Biochemist: The site on the ribosomal silencing factor RsfS from Gleimia mixes oily side chains with acids and bases. How does a 71-residue minibinder cover the oily parts without stranding a charge?

The target sequence is: MAISAQAREILDIAVAASEAKLGINPVALEVTDRMPFTDVFLVVSAESPRQVNAIANEIVDELIKHGHKRAKMEGKDEASWILVDCRDVIVHVMLDEKREFYALERLWADAPEVPIEVTPR

The starting binder is: MKKPEEMTPEELVEAYKEAEEKAKKKMPILAPLLKKVVAFAAKEIKEKGGYSKALRKKLVGFLKEMRELLQ

Co-folded model of the target and the binder:
Amino acid sequence: MAISAQAREILDIAVAASEAKLGINPVALEVTDRMPFTDVFLVVSAESPRQVNAIANEIVDELIKHGHKRAKMEGKDEASWILVDCRDVIVHVMLDEKREFYALERLWADAPEVPIEVTPR
Amino acid sequence: MKKPEEMTPEELVEAYKEAEEKAKKKMPILAPLLKKVVAFAAKEIKEKGGYSKALRKKLVGFLKEMRELLQ
Repeated sequence: MAISAQAREILDIAVAASEAKLGINPVALEVTDRMPFTDVFLVVSAESPRQVNAIANEIVDELIKHGHKRAKMEGKDEASWILVDCRDVIVHVMLDEKREFYALERLWADAPEVPIEVTPR
Repeated sequence: MKKPEEMTPEELVEAYKEAEEKAKKKMPILAPLLKKVVAFAAKEIKEKGGYSKALRKKLVGFLKEMRELLQ
């Protein structure tokens, strides 16, 4: 399993940003062989729409601060689920009450997990 | 219903648009992702006239997965 150094850097920044805003159960999946333009999905859940926004905003802010100015959000208005697109890495931030989060992991159960560093809670 | 491996590039874009709309109802988490696939796939047609063999394989495979999931 190998992802590019750029994807690794983007992923690590996004994970740290998510942890700073208490993101729940982050999981990173390598999707290089099945997605036309992305190497990694990062999936993170949150307990409220406000927290969904906080996590997504922090991810974008940190990515831009570290020079990844292409980071863009989609779905912000509803805040039940936000997609942060940084090309090689796509982040899904969603409400934990949405069972779709766990269905996503099972949908891509044969996709390799990418190691990430998270704080035990 | 036409099999994804038999579709033209334009037919693939239309099929992905259909999947996006279906995802909005059945599995909303997938809708923004499918929207990005639609945009990417359409741009490749406009700029390059179609898809490379490798890109086509990915697009066909992912569409099959989405159709199965969104049934």

Structural biologist: Mutations can tell us, with each mutant judged against the parent, the best design so far. All the structures and binding effects here are computed from modelled interfaces, and none is measured.

Biochemist: What does M66G do, in the binder's third helix?

Structural biologist: It is predicted to be tolerated, with no real change. Neither version settles into a reliable binding position, so there are no contacts to interpret. The starting design remains the parent.

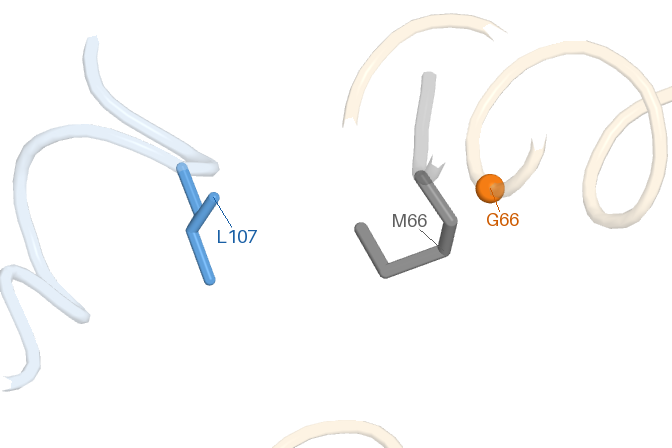
M66G near target L107, with the old side chain gray, the new one orange and the target's residues blue. In every panel, a dashed line is a polar contact in that particular model; the description keeps to bonds found in a majority of the models.

Biochemist: And P32Q/K35E, in the second helix?

Structural biologist: Predicted affinity is lower. The mutant loses a proline and reverses a charge, but it still has no dependable placement, so contacts cannot explain the drop. Neither mutation is kept.

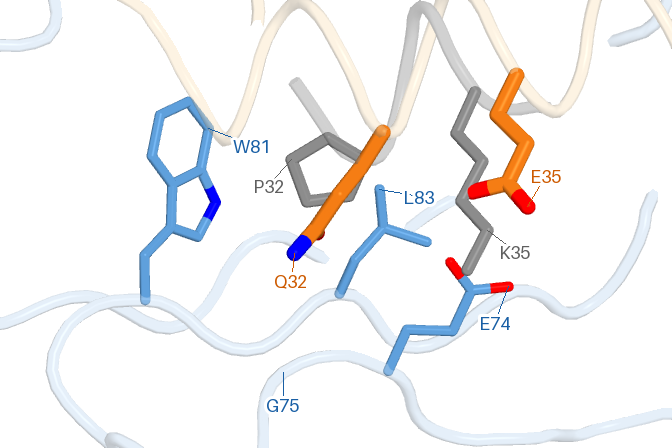
P32Q/K35E with target E74, G75, W81 and L83.

Biochemist: What about P32K alone?

Structural biologist: That is predicted to bind much more tightly. A well-defined complex appears, with the binder's K32 lying against target E74. Lysine restores the backbone NH that proline lacks and brings a positive charge to an acidic patch. Either may help, though glutamine also restored that NH, with no gain when paired with K35E. This becomes the parent.

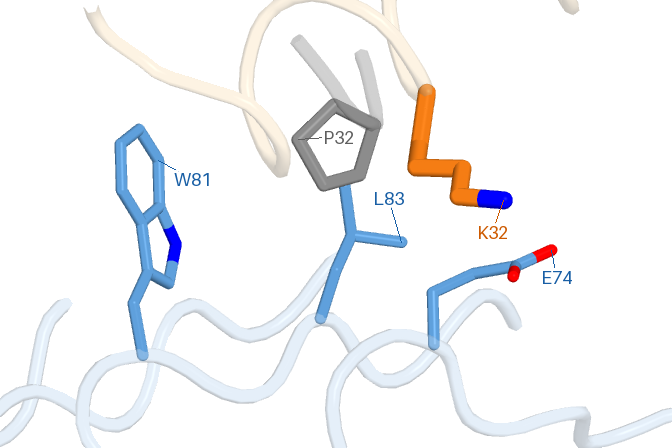
P32K with target E74, W81 and L83.

Biochemist: How does I29D/F62M fare?

Structural biologist: It is predicted to be very damaging. Binder I29 rests on target W81 and L83; aspartate keeps only W81 and sits near target E100, where like charges probably repel. In the third helix, M62 touches target M35 just as phenylalanine does. The binder also loses its E65 salt bridge to target R34, so the harm may be spread out. The parent stays.

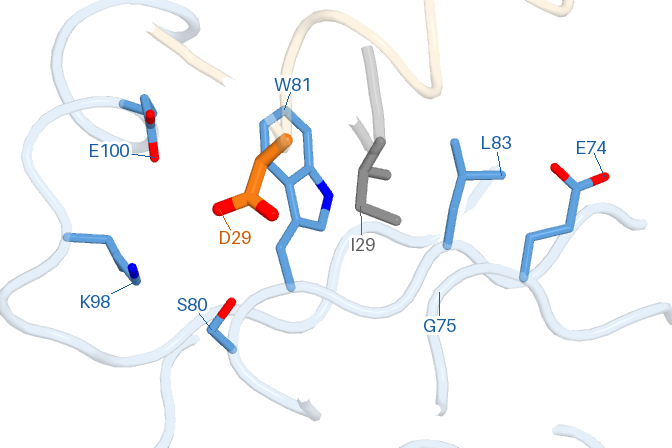
I29D with surrounding target residues, including W81, L83 and E100.

Biochemist: Suppose we take I29Y/L33I?

Structural biologist: Predicted affinity falls sharply, and the binder no longer docks convincingly. In the parent, both second-helix residues lean on target L83. A bulkier ring or a side chain branched nearer the backbone could spoil that fit, but the pair doesn't reveal which.

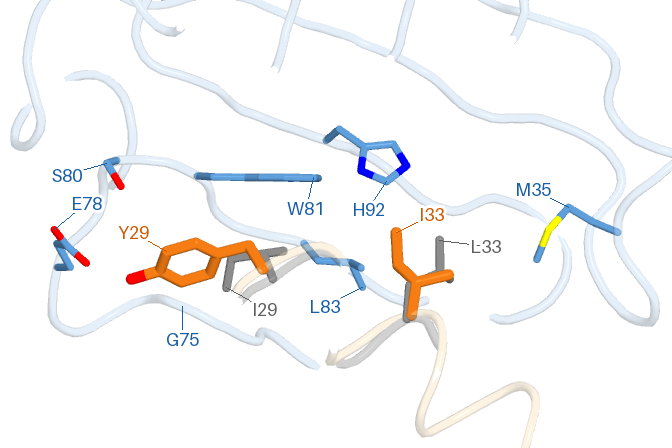
I29Y/L33I laid onto the parent's pose, with target residues including W81, L83 and H92.

Biochemist: And L30S/F40I, along the same helix?

Structural biologist: This mutant is predicted to bind far more weakly, again without a trustworthy placement. Binder L30 only grazes target W81, whereas F40 covers target P36 and F37. Losing the ring may strip that loop of cover, and serine may weaken the binder's own packing.

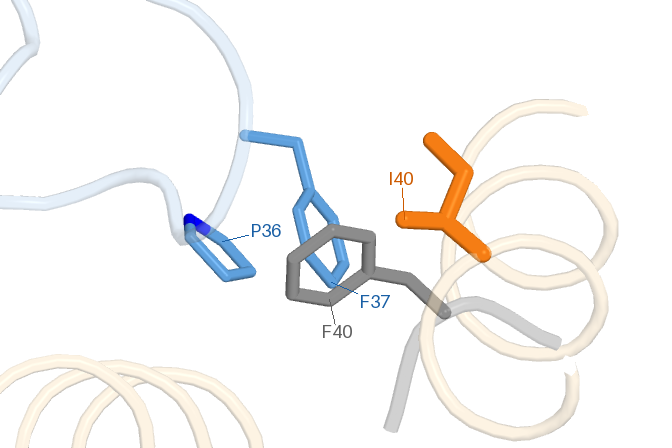
F40I with target P36 and F37.

Biochemist: What happens with K32N/F62R?

Structural biologist: The pair is predicted to be severely damaging, and the defined complex disappears. It removes the lysine beside target E74 and puts a charge where the binder's F62 meets the oily target M35. Either could be responsible.

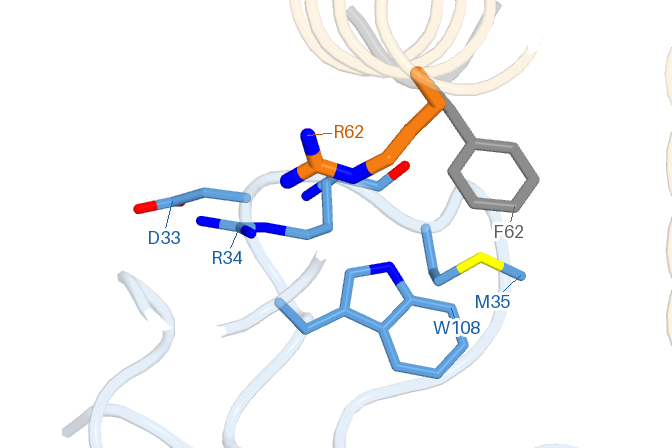
F62R laid onto the parent's pose, with target D33, R34, M35 and W108.

Biochemist: What about K58E by itself, in the third helix?

Structural biologist: Predicted affinity is much lower, with no reliable docking. Binder K58 hydrogen-bonds to the backbone of target T32 and lies along target D33 and R34. Glutamate cannot donate that bond and would bring negative charge toward D33, which plausibly explains the loss. Lysine stays.

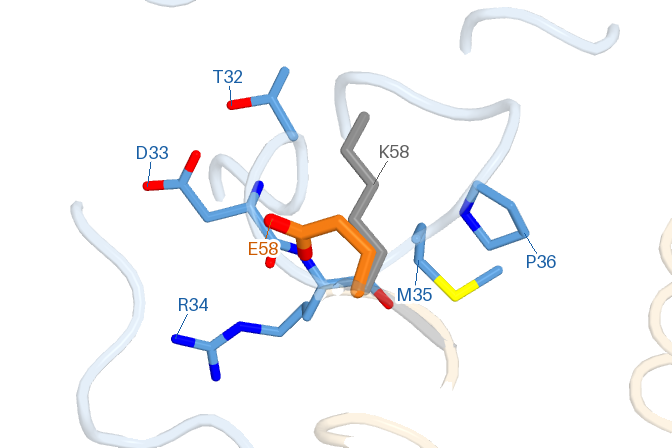
K58E laid onto the parent's pose, with the target loop from T32 to P36.

Biochemist: And L59K/F62Y, just beyond it?

Structural biologist: Binding is predicted to be far weaker, and the placement becomes uncertain. The binder's L59 and F62 cover target P36 and M35, respectively. Both replacements add polar groups, which I suspect are costly to bury there.

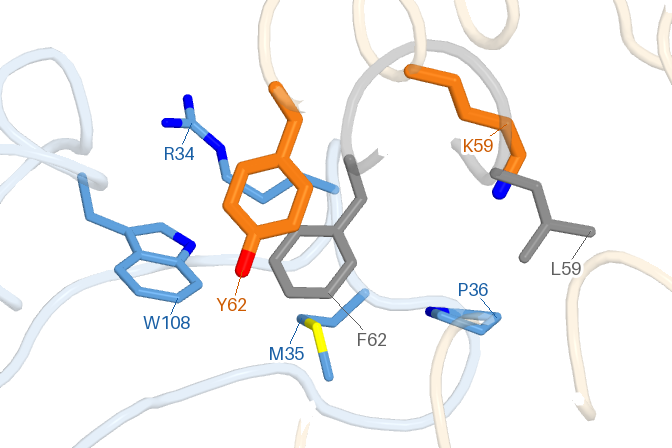
L59K/F62Y with target R34, M35, P36 and W108.

Biochemist: Back in the second helix, what does K36I/F40Y do?

Structural biologist: It is predicted to be advantageous. Binder K36 gives up salt bridges to target E74 and D85, and isoleucine instead nestles against L83, D85 and I90 on the target's strands. Binder Y40 leaves target P36 but keeps F37, adding hydrogen bonds to target D85 and the backbone of R87. The binder's K32 also shifts, bonding to the backbone of target W81. Oily packing and a well-placed hydroxyl seem to outweigh the lost bridges, though I can't divide the credit. This is the new parent.

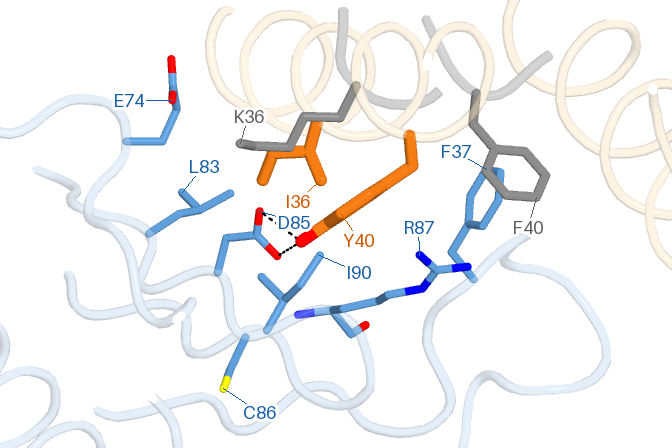
K36I/F40Y with target residues including F37, L83, D85, R87 and I90.

Biochemist: How about A41K/E65D?

Structural biologist: Predicted affinity drops steeply. The binder's small A41 fits against target F37, which lysine hardly reaches. In the third helix, E65 forms a salt bridge with target R34, and aspartate, one carbon shorter, merely brushes it. Both losses may count, and the parent is unchanged.

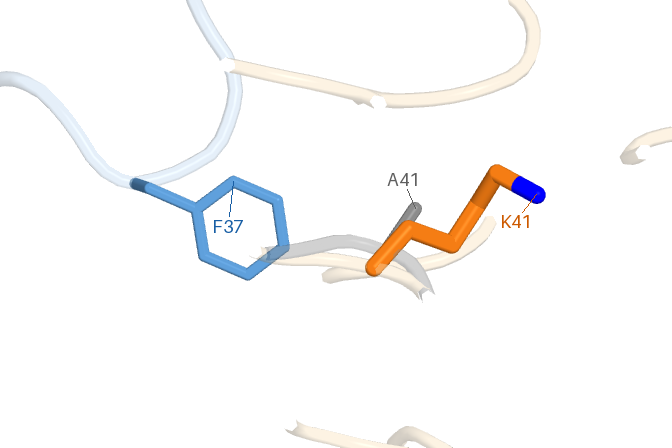
A41K with target F37.

Biochemist: And Y40P/E44D?

Structural biologist: That mutant is predicted to bind much more weakly. Proline still touches target F37 but loses both of tyrosine's hydrogen bonds, and it may distort the helix. Shortening binder E44 also breaks its salt bridge with target R87.

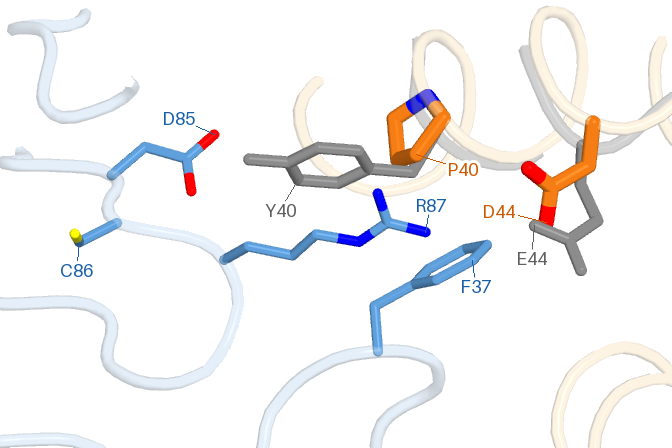
Y40P/E44D with target F37, D85, C86 and R87.

Biochemist: What comes of I29Y/K32T?

Structural biologist: It is predicted to be tolerated, with affinity about level. Binder Y29 keeps target W81 and adds L104. Threonine loses lysine's salt bridge to target E78 and its backbone bond to W81, yet sits against target E74 and L83. The gain may offset the loss. Tyrosine can evidently fit at 29, at least in this setting, but the parent stays.

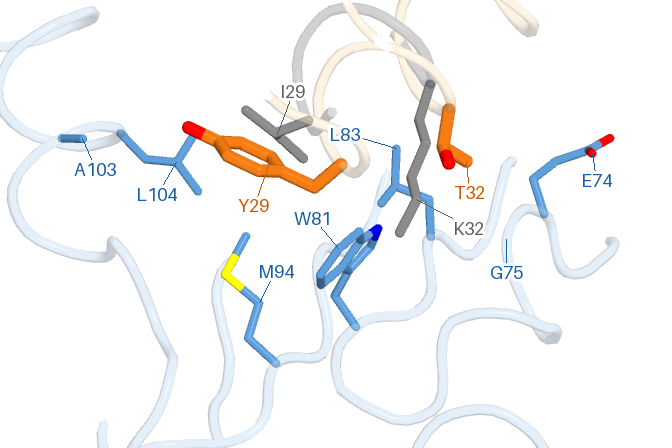
I29Y/K32T with target residues including E74, W81, L83 and L104.

Biochemist: And K32I/K58M?

Structural biologist: The prediction is for much weaker binding. Binder I32 touches the same target residues as threonine does, which turns suspicion toward position 58. Methionine there lies along the target loop from D33 to P36 but cannot hydrogen-bond to the backbone of target T32. That fits the K58E result, although this mutant doesn't isolate the cause.

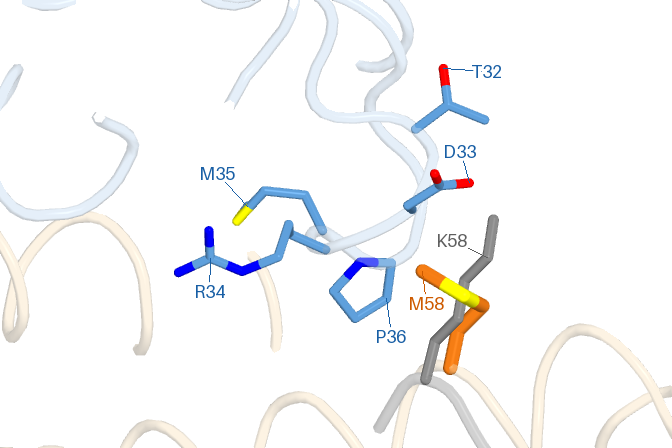
K58M with target T32, D33, R34, M35 and P36.

Biochemist: What about Y40M/E65I?

Structural biologist: It is predicted to be highly damaging. Binder M40 still touches target F37 and R87 but lacks the hydrogen-bonding hydroxyl. Binder I65 trades the bridge to target R34 for contact with target L107. The new packing apparently cannot repay the lost polar bonds.

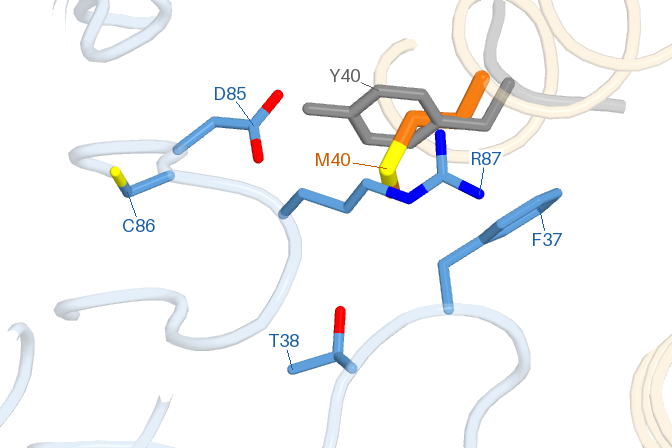
Y40M with target F37, T38, D85, C86 and R87.

Biochemist: And K35S/Y40E?

Structural biologist: Predicted affinity is far lower. Serine loses binder K35's salt bridge to target E74. Binder E40 gains a bridge to target R87, but it loses tyrosine's hydrogen bonds and crowds the like-charged target D85. An acid seems ill suited to that spot, so the parent stands.

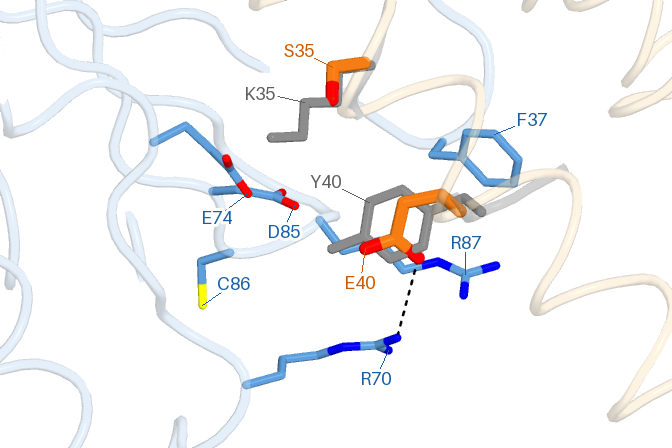
K35S/Y40E with target residues including F37, E74, D85 and R87.

Biochemist: What does K43E/E65W do?

Structural biologist: It is predicted to bind more tightly. Binder K43, in the second helix, has no lasting target contact, whereas glutamate bridges to target R70 and R87. Binder W65 gives up the bridge to target R34 but spreads across R34, L107 and W108, reaching more than isoleucine does. Complementary charge and broader packing may both contribute, and both mutations are kept.

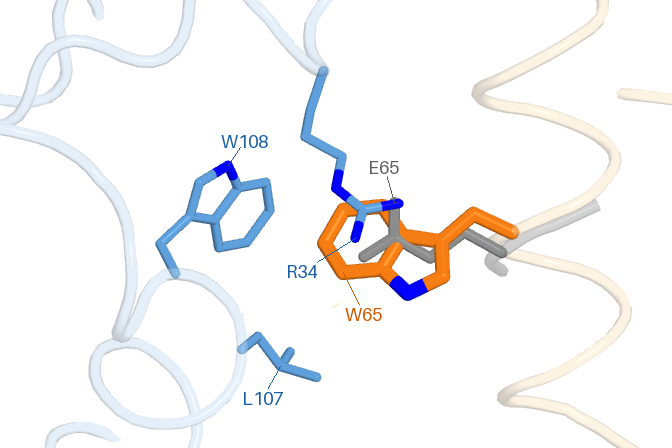
E65W with target R34, L107 and W108.

Biochemist: So which design is best overall?

Structural biologist: That last mutant, carrying P32K/K36I/F40Y/K43E/E65W. It has a confidently modelled interface and is predicted to bind far more tightly than the start.

Its sequence is: MKKPEEMTPEELVEAYKEAEEKAKKKMPILAKLLKIVVAYAAEEIKEKGGYSKALRKKLVGFLKWMRELLQ

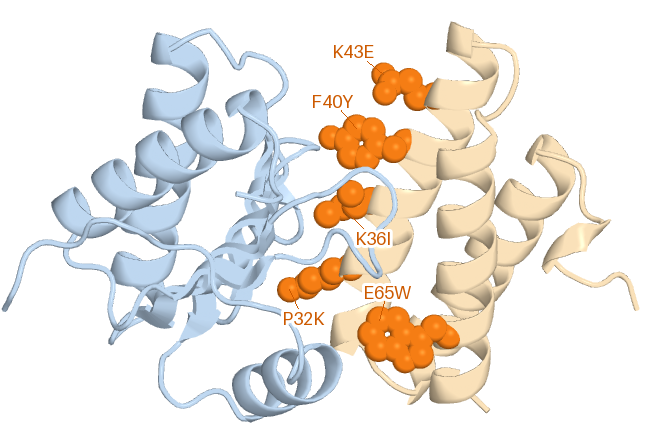
The final complex, with the target pale blue, the binder pale orange and side chains that differ from the start as orange spheres.

Biochemist: What does this target want from a binder?

Structural biologist: The predictions favor two helices with oily centers and matched polar edges. In the binder's second helix, nonpolar residues at 29, 33 and 36 cover target W81, L83 and I90. Lysines at 32 and 35 meet target E78 and E74, though 32 allows some latitude. Tyrosine at 40 supplies both a ring for target F37 and a hydroxyl for D85, with a small alanine beside it at 41. Glutamates at 43 and 44 pair with the target's arginines.

In the third helix, the predictions favor lysine at 58 for the backbone of target T32, and nonpolar residues at 55, 59 and 62 over target M35, P36 and F37. Tryptophan at 65 reaches target L107 and W108.

They argue against proline at 32 or 40, acids at 29, 40 or 58, polar groups at 59 and 62, and acids too short to reach their partners. Most of that rests on paired mutations, so the clearest single-residue evidence is for lysine over proline at 32 and lysine over glutamate at 58.